Researcher: The surface this nanobody covers spans a helix, strands and loops on its target, a secreted protein or possibly one domain of it.

The target sequence is: MKNWLLAVGLLAIGGQALAAAKPCEELKSEIDAKLKAKGVSGYSLEVVDKGAAGSAKVVGTCDGGRKEIVYSRK

The starting nanobody is: QVQLVESGGGLVQAGGSLRLSCAASGSTSSIDEMGWYRQAPGKERELVAAILLSNGSPYYADSVKGRFTISRDNAKNTVYLQMNSLKPEDTAVYYCAALEIRGDFSYWGQGTQVTVSS

Co-folded model of the target and the binder:
Amino acid sequence: MKNWLLAVGLLAIGGQALAAAKPCEELKSEIDAKLKAKGVSGYSLEVVDKGAAGSAKVVGTCDGGRKEIVYSRK
Amino acid sequence: QVQLVESGGGLVQAGGSLRLSCAASGSTSSIDEMGWYRQAPGKERELVAAILLSNGSPYYADSVKGRFTISRDNAKNTVYLQMNSLKPEDTAVYYCAALEIRGDFSYWGQGTQVTVSS
Repeated sequence: MKNWLLAVGLLAIGGQALAAAKPCEELKSEIDAKLKAKGVSGYSLEVVDKGAAGSAKVVGTCDGGRKEIVYSRK
Repeated sequence: QVQLVESGGGLVQAGGSLRLSCAASGSTSSIDEMGWYRQAPGKERELVAAILLSNGSPYYADSVKGRFTISRDNAKNTVYLQMNSLKPEDTAVYYCAALEIRGDFSYWGQGTQVTVSS
């Protein structure tokens, strides 16, 4: 009997996949609203393909992980 | 919780230099960006310079490019603003800020006065 193999099924990691499924415009709007509430101005948020952020800071993933939201100063 | 303490402000003649310091203490691991804002009387607060902590990338407002340099000492959780070739238009209260981009908080110092006389 190999009961330790049954514990392998606890590797179901649905939370990360579900979070990445959020529509990009919804996530961008949430991030923008939080930044404004904190008094931050002079920034830009852009939706880009995954891996296309360059030197910009990635602050979210969306569209099933296919896209990212990047933060930069303008 | 993060506390920011600015220092280095003062009175200086046009063409002179000042170095501002901002020491961060507390739970600083969630901070994504630190920077300096300034506010002159009757004007809105404006971004002067910022630095991303992940890679050290600096940003400067056009009005200060080539004259001001932002830097960070990671070992001391301190951000500096070297201000050279100062002009009377640089006169303002300078505030240090620390930002959690995705978090609930931004943190602000008490402000330090910079006065540039002609």

How do they meet?

Modeller: The target offers a hydrophobic patch of Ile31, Leu35, Val40, Val59 and Tyr71, alongside positively charged Lys34, Lys38, Lys57 and Arg73. The binder's CDR3 loop covers the patch, while CDR1, CDR2 and framework residues gather around target Arg73. Numbering is sequential along each chain. All structures and binding effects here, however plausible, are computed rather than measured.

Researcher: Each design modifies the best binder so far, the reference. Give me a call on isoleucine 101 to phenylalanine with arginine 102 to tyrosine: keep, cut, or indifferent?

Modeller: Cut; predicted binding worsens. In CDR3, Ile101 rests against target Val59 and Tyr71, and Arg102 hydrogen-bonds to the backbone of that valine. Two aromatic rings may fit poorly here, but the design has no reliable placement to confirm it.

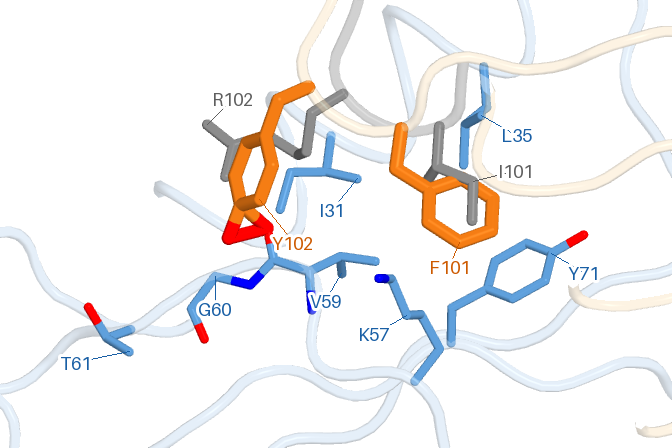
Isoleucine 101 to phenylalanine and arginine 102 to tyrosine, with old side chains gray, new ones orange, and target residues including Ile31, Val59 and Tyr71 blue. These views use one predicted model apiece and draw its polar contacts as dashes; the description keeps to bonds found in a majority of the models.

Researcher: Rank aspartate 32 to arginine plus leucine 52 to serine against the reference.

Modeller: The reference is predicted to bind more strongly. Both original residues touch target Lys57, the aspartate through a salt bridge. The new arrangement is uncertain, though arginine would plausibly repel that lysine.

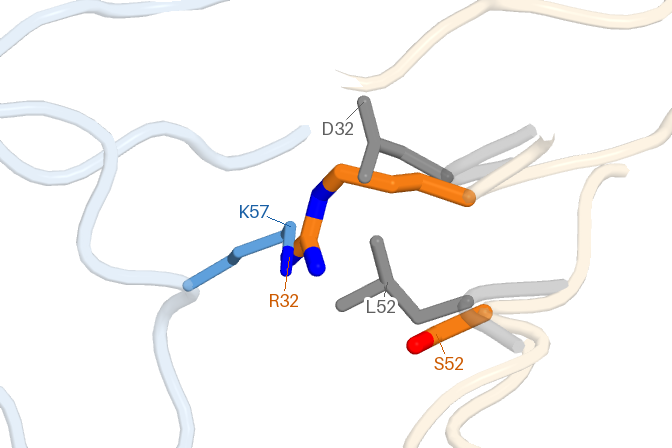
Aspartate 32 to arginine and leucine 52 to serine, overlaid on the reference pose beside target Lys57.

Researcher: How would arginine 102 to isoleucine with glycine 103 to asparagine change the interaction?

Modeller: It likely wouldn't change predicted binding, so the reference stays. The binder shifts, setting Ile102 against target Lys57 and Val59. CDR3 loses backbone hydrogen bonds to target Lys38, but its Asp104 gains a salt bridge there, perhaps compensating.

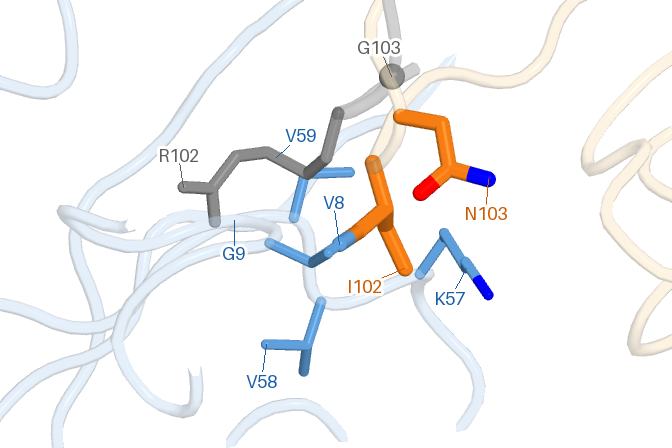
Arginine 102 to isoleucine and glycine 103 to asparagine in the new pose, near target Lys57, Val58 and Val59.

Researcher: Tell me whether aspartate 104 to tyrosine with serine 106 to isoleucine affects binding.

Modeller: It doesn't appear to in the predictions, and neither is kept. Binder position 104 trades a salt bridge with target Lys34 for packing against Ile31, Lys34 and Leu35. Binder Ile106 reaches target Val40, but hydrogen bonds to target Lys38 disappear, so gains and losses may cancel.

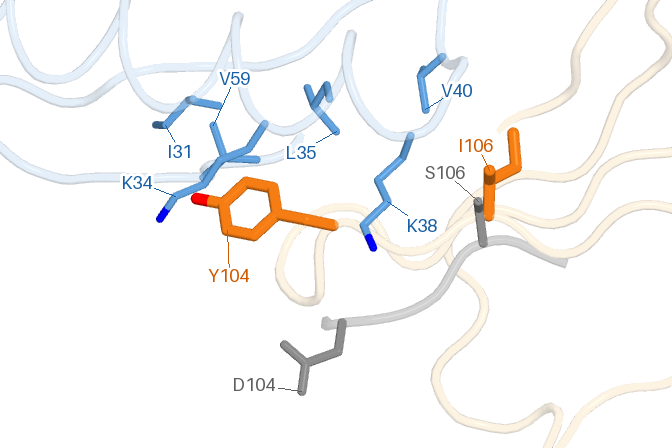
Aspartate 104 to tyrosine and serine 106 to isoleucine in the new pose, near target Ile31, Lys34, Lys38 and Val40.

Researcher: What happens to affinity with aspartate 32 to tyrosine and phenylalanine 105 to glutamine?

Modeller: Predicted affinity falls, and no convincing complex emerges. Binder Phe105 only grazes target Lys38, whereas binder Asp32 pairs with target Lys57. Losing that charge pair is a possible cause, although neither substitution is isolated.

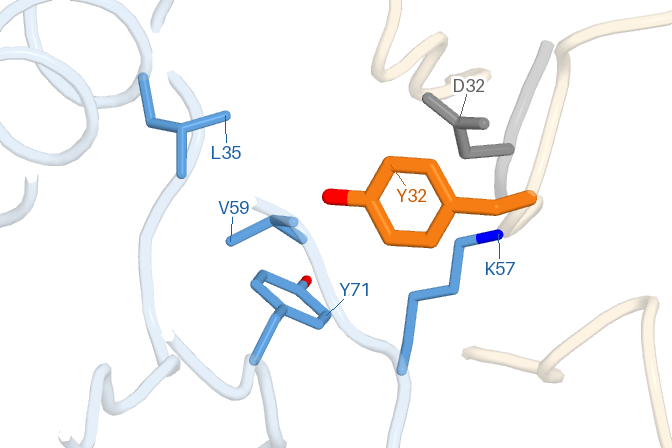
Aspartate 32 to tyrosine, with target Lys57, Val59 and Tyr71.

Researcher: Keep or cut arginine 102 to leucine with aspartate 104 to valine?

Modeller: Cut; modelled binding worsens. The pair replaces an arginine lying against target Ile31 and Val59 and removes the charge that pairs with target Lys34. The placement is too uncertain to show what the new side chains do.

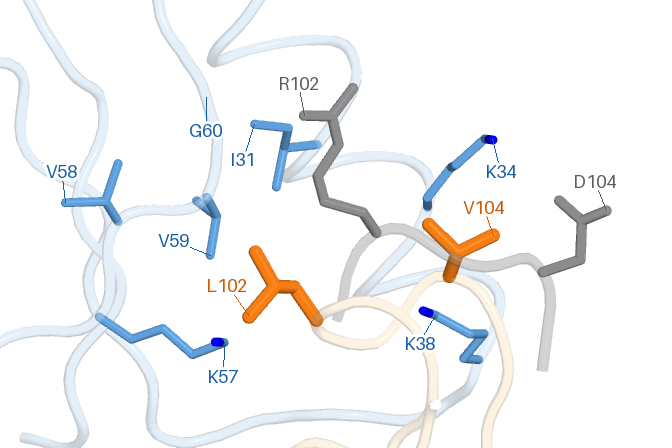
Arginine 102 to leucine and aspartate 104 to valine, overlaid on the reference pose near target Ile31, Lys34 and Val59.

Researcher: Which binds more strongly, the reference or aspartate 104 to leucine with phenylalanine 105 to tyrosine?

Modeller: The new design is predicted to be stronger and becomes the reference. Binder Leu104 gives up the salt bridge but nestles among target Ile31, Lys34, Leu35 and Val59, its backbone hydrogen-bonding to Lys38. Framework Tyr37 also gains contact with target Val40 and Ser41. Burying the hydrophobic patch probably helps, though binder Tyr105, without a steady contact, could contribute indirectly.

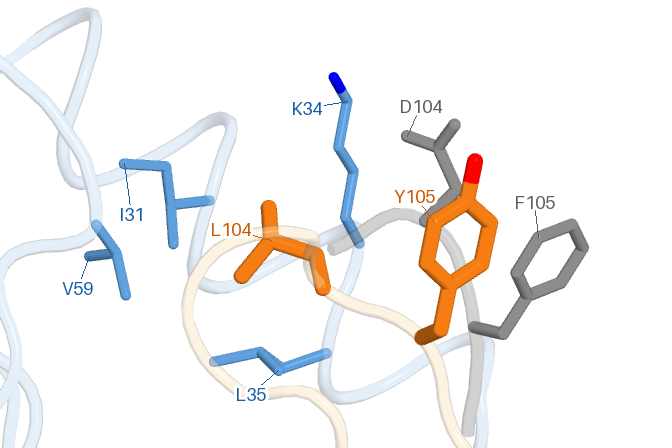
Aspartate 104 to leucine and phenylalanine 105 to tyrosine in the new pose, with target Ile31, Lys34, Leu35 and Val59.

Researcher: How would alanine 50 to tyrosine with arginine 102 to leucine change the interaction?

Modeller: It is expected to weaken it greatly. In this reference, the alanine only brushes target Arg73, and the arginine target Val58. Tyrosine might crowd the interface, but these faint contacts and an unresolved pose leave the cause open.

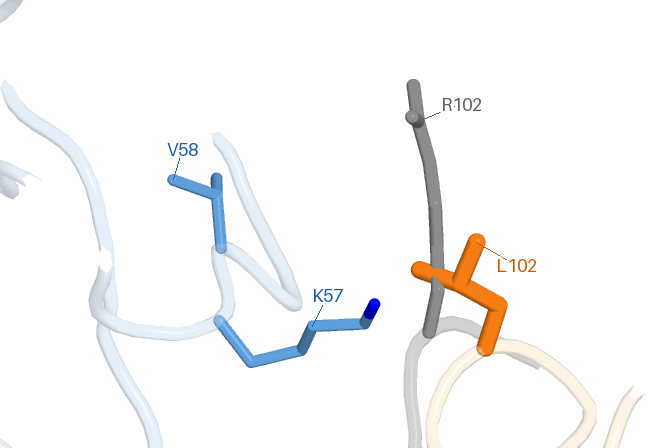
Arginine 102 to leucine, with target Lys57 and Val58.

Researcher: Does tyrosine 59 to glutamine with isoleucine 101 to leucine affect binding?

Modeller: It seems to: predicted binding improves, and both carry forward. In CDR2, Gln59 gives up tyrosine's contacts with target Lys74 and hydrogen-bonds to Arg73 and the backbone of Gly42. Binder Leu101 keeps target Lys57 and Tyr71 and adds Val59. Either the polar bonds or the fuller packing could be responsible.

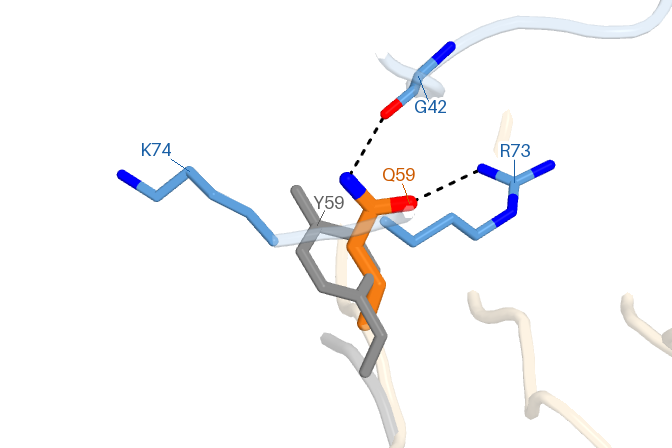
Tyrosine 59 to glutamine, with target Gly42, Arg73 and Lys74.

Researcher: What happens to affinity with leucine 52 to arginine and leucine 99 to isoleucine?

Modeller: Computed affinity falls sharply, with no dependable pose. Binder Leu99 sits against target Val40 and Tyr71, where isoleucine's branching nearer the backbone may fit badly. Arginine also brings positive charge toward an already positive surface.

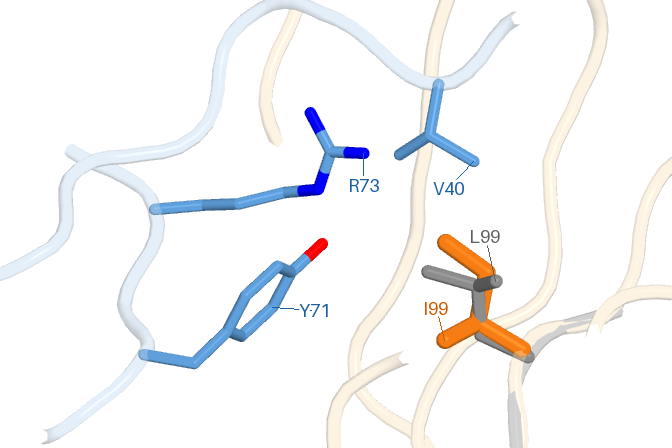
Leucine 99 to isoleucine, overlaid on the reference pose near target Val40, Tyr71 and Arg73.

Researcher: Your call on leucine 99 to tyrosine with leucine 104 to phenylalanine?

Modeller: Cut; predicted binding is far worse. Both leucines press into the target's hydrophobic patch. Rigid rings may be harder to accommodate there, an inference since the design cannot be placed confidently.

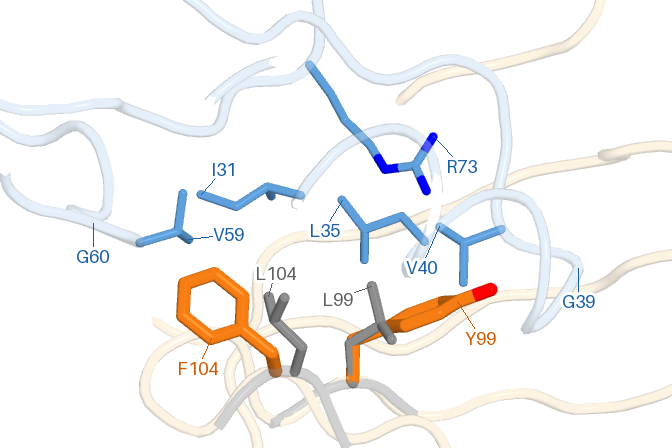
Leucine 99 to tyrosine and leucine 104 to phenylalanine, overlaid on the reference pose near target Ile31, Leu35 and Val40.

Researcher: Rank glutamate 33 to aspartate plus glutamine 59 to tyrosine against the reference.

Modeller: The reference is predicted to bind far more strongly. In CDR1, Glu33 hydrogen-bonds to target Tyr71 and forms a salt bridge with Arg73. The shorter aspartate may not reach, and glutamine's hydrogen bonds are probably lost too, though the new geometry is unclear.

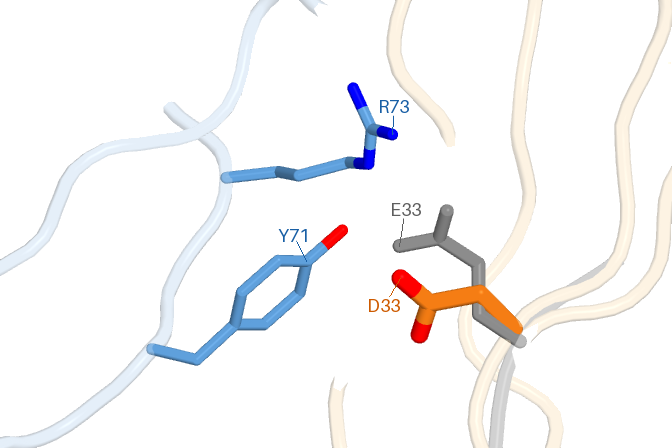
Glutamate 33 to aspartate, overlaid on the reference pose beside target Tyr71 and Arg73.

Researcher: How would leucine 101 to phenylalanine with leucine 104 to tryptophan change the interaction?

Modeller: It would greatly weaken the modelled interaction. Both leucines meet target Val59, so enlarging them together could overfill the space around it. No trustworthy pose is available to check that.

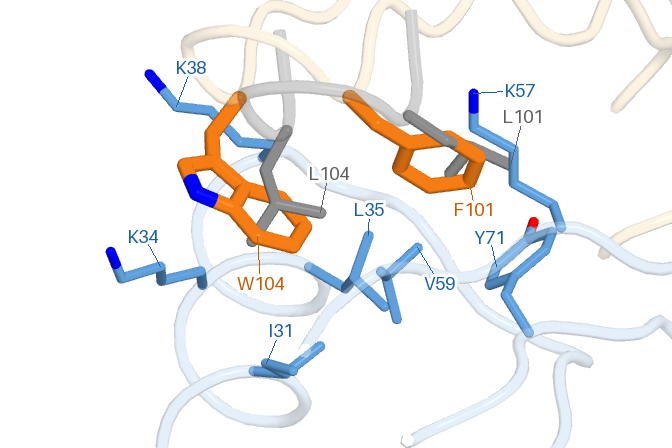
Leucine 101 to phenylalanine and leucine 104 to tryptophan, with target Ile31, Leu35, Val59 and Tyr71.

Researcher: Tell me whether leucine 101 to arginine with leucine 104 to methionine affects binding.

Modeller: It seems to: predicted binding weakens severely, and the binder's position becomes uncertain. Arginine puts a positive charge where leucine lies against target Lys57 and Val59, and flexible methionine may fill the neighbouring patch less snugly.

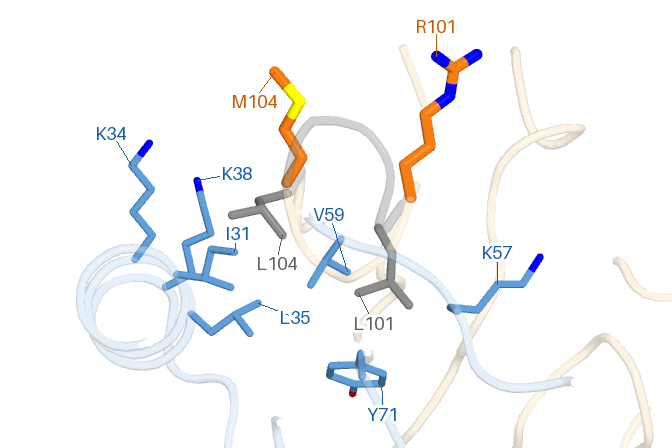
Leucine 101 to arginine and leucine 104 to methionine, overlaid on the reference pose near target Leu35, Lys57 and Val59.

Researcher: What happens to affinity with glutamine 59 to leucine and leucine 104 to phenylalanine?

Modeller: Predicted affinity drops steeply. Binder Leu59 touches target Arg73 and Lys74 but cannot make glutamine's side-chain hydrogen bonds. Binder Phe104 keeps leucine's packing partners yet loses the backbone bond to target Lys38. Packing apparently does not replace those polar links.

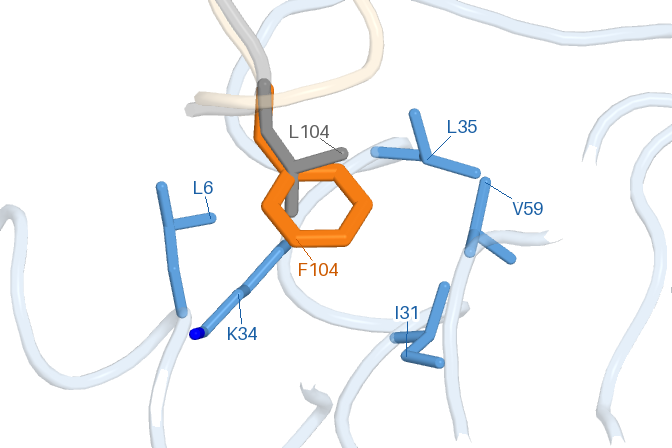
Leucine 104 to phenylalanine in the new pose, with target Ile31, Lys34, Leu35 and Val59.

Researcher: Keep or cut leucine 104 to aspartate with serine 106 to phenylalanine?

Modeller: Cut; computed binding is much worse, without a credible pose. Restoring aspartate presumably sacrifices leucine's hydrophobic contacts, while phenylalanine adds bulk where the small serine lies against target Lys38.

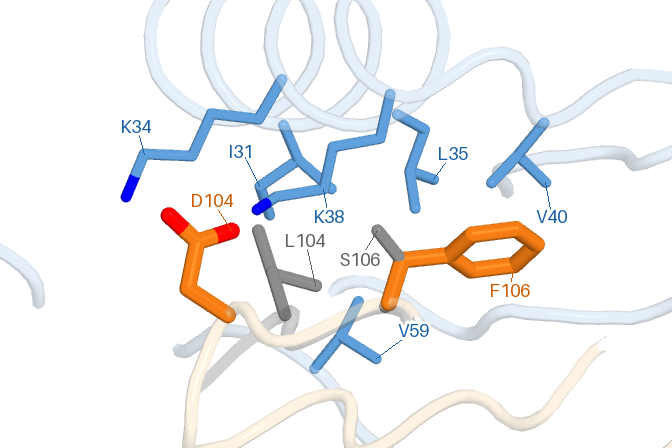
Leucine 104 to aspartate and serine 106 to phenylalanine, with target Lys34, Leu35, Lys38 and Val40.

Researcher: Rank leucine 52 to methionine plus leucine 104 to valine against the reference.

Modeller: The reference is far stronger in the predictions. Binder Val104 still touches target Lys34 and Leu35 but loses Ile31, Val59 and the bond to Lys38, suggesting it is too short. Binder Met52 settles against target Tyr71, while binder Gln59 loses its hydrogen bonds, which may also matter.

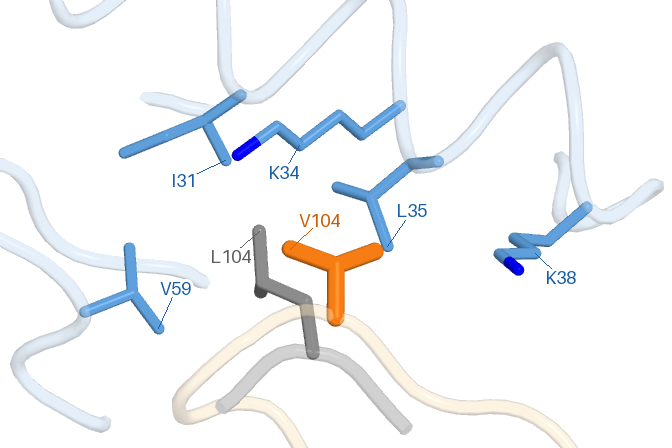
Leucine 104 to valine, with target Ile31, Lys34, Leu35, Lys38 and Val59.

Researcher: How would serine 54 to glycine with serine 106 to alanine change the interaction?

Modeller: It is predicted to strengthen it, making this design the reference. Binder position 54 has no steady target contact either way, and alanine lies against target Lys38 as serine does. Binder Leu52 gains packing against target Tyr71, but the contacts don't clearly explain the improvement.

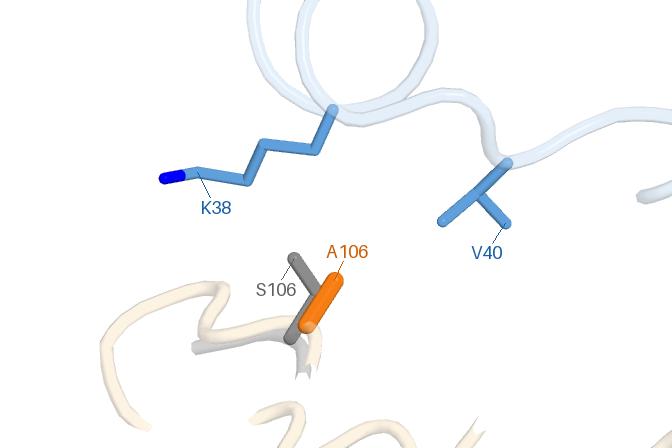
Serine 106 to alanine, with target Lys38 and Val40.

Researcher: What happens to affinity with alanine 50 to glycine and leucine 52 to asparagine?

Modeller: Expected affinity falls a long way. In CDR2, Ala50 touches target Arg73, and Leu52 covers both that arginine and target Tyr71. Neither replacement holds a steady contact, suggesting this nonpolar cover matters.

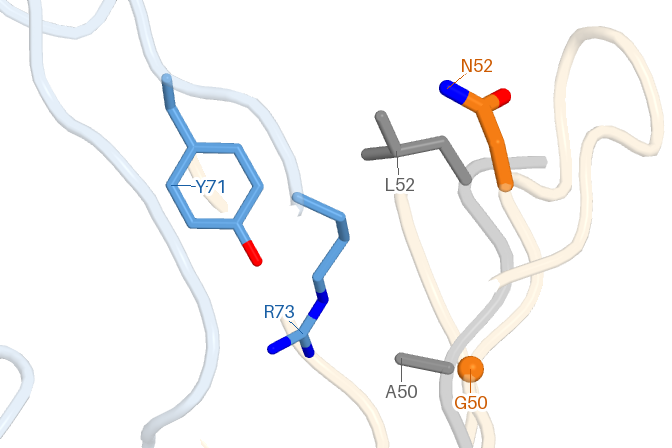
Alanine 50 to glycine and leucine 52 to asparagine, with target Tyr71 and Arg73.

Researcher: Which design is best overall?

Modeller: The one combining serine 54 to glycine, tyrosine 59 to glutamine, isoleucine 101 to leucine, aspartate 104 to leucine, phenylalanine 105 to tyrosine and serine 106 to alanine. It is predicted to bind far better than the start, with moderate confidence in its interface.

Its sequence is: QVQLVESGGGLVQAGGSLRLSCAASGSTSSIDEMGWYRQAPGKERELVAAILLGNGSPQYADSVKGRFTISRDNAKNTVYLQMNSLKPEDTAVYYCAALELRGLYAYWGQGTQVTVSS

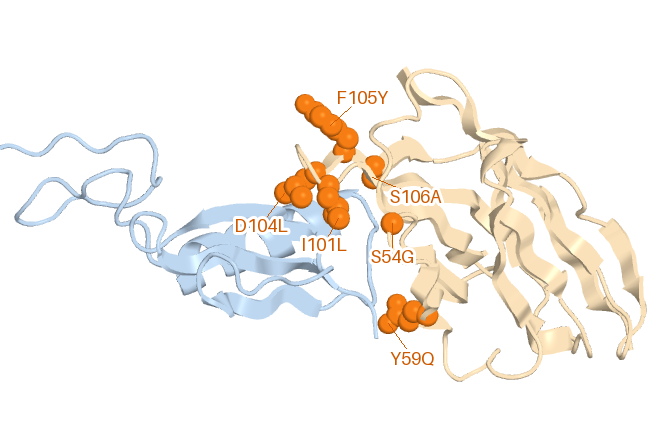
The whole final complex, with the target pale blue, the binder pale orange and side chains that differ from the start as orange spheres.

Researcher: What does this target want from a binder?

Modeller: The predictions favor medium-sized hydrophobic side chains in CDR3, with leucines at 99, 101 and 104 covering target Ile31, Leu35, Val40, Val59 and Tyr71. They also favor a small residue at binder position 106, beside target Lys38.

Around target Arg73, they favor the binder's Glu33 for a salt bridge, Tyr37 and Gln59 for hydrogen bonds, and Ala50 and Leu52 for nonpolar cover. Binder Asp32 supplies a negative partner for target Lys57.

Because the substitutions come in pairs, individual preferences remain inferences. The predictions argue against arginine at binder positions 32, 52 or 101, against removing the polar partners of target Arg73, and against exchanging the CDR3 leucines for aromatic, shorter or charged side chains.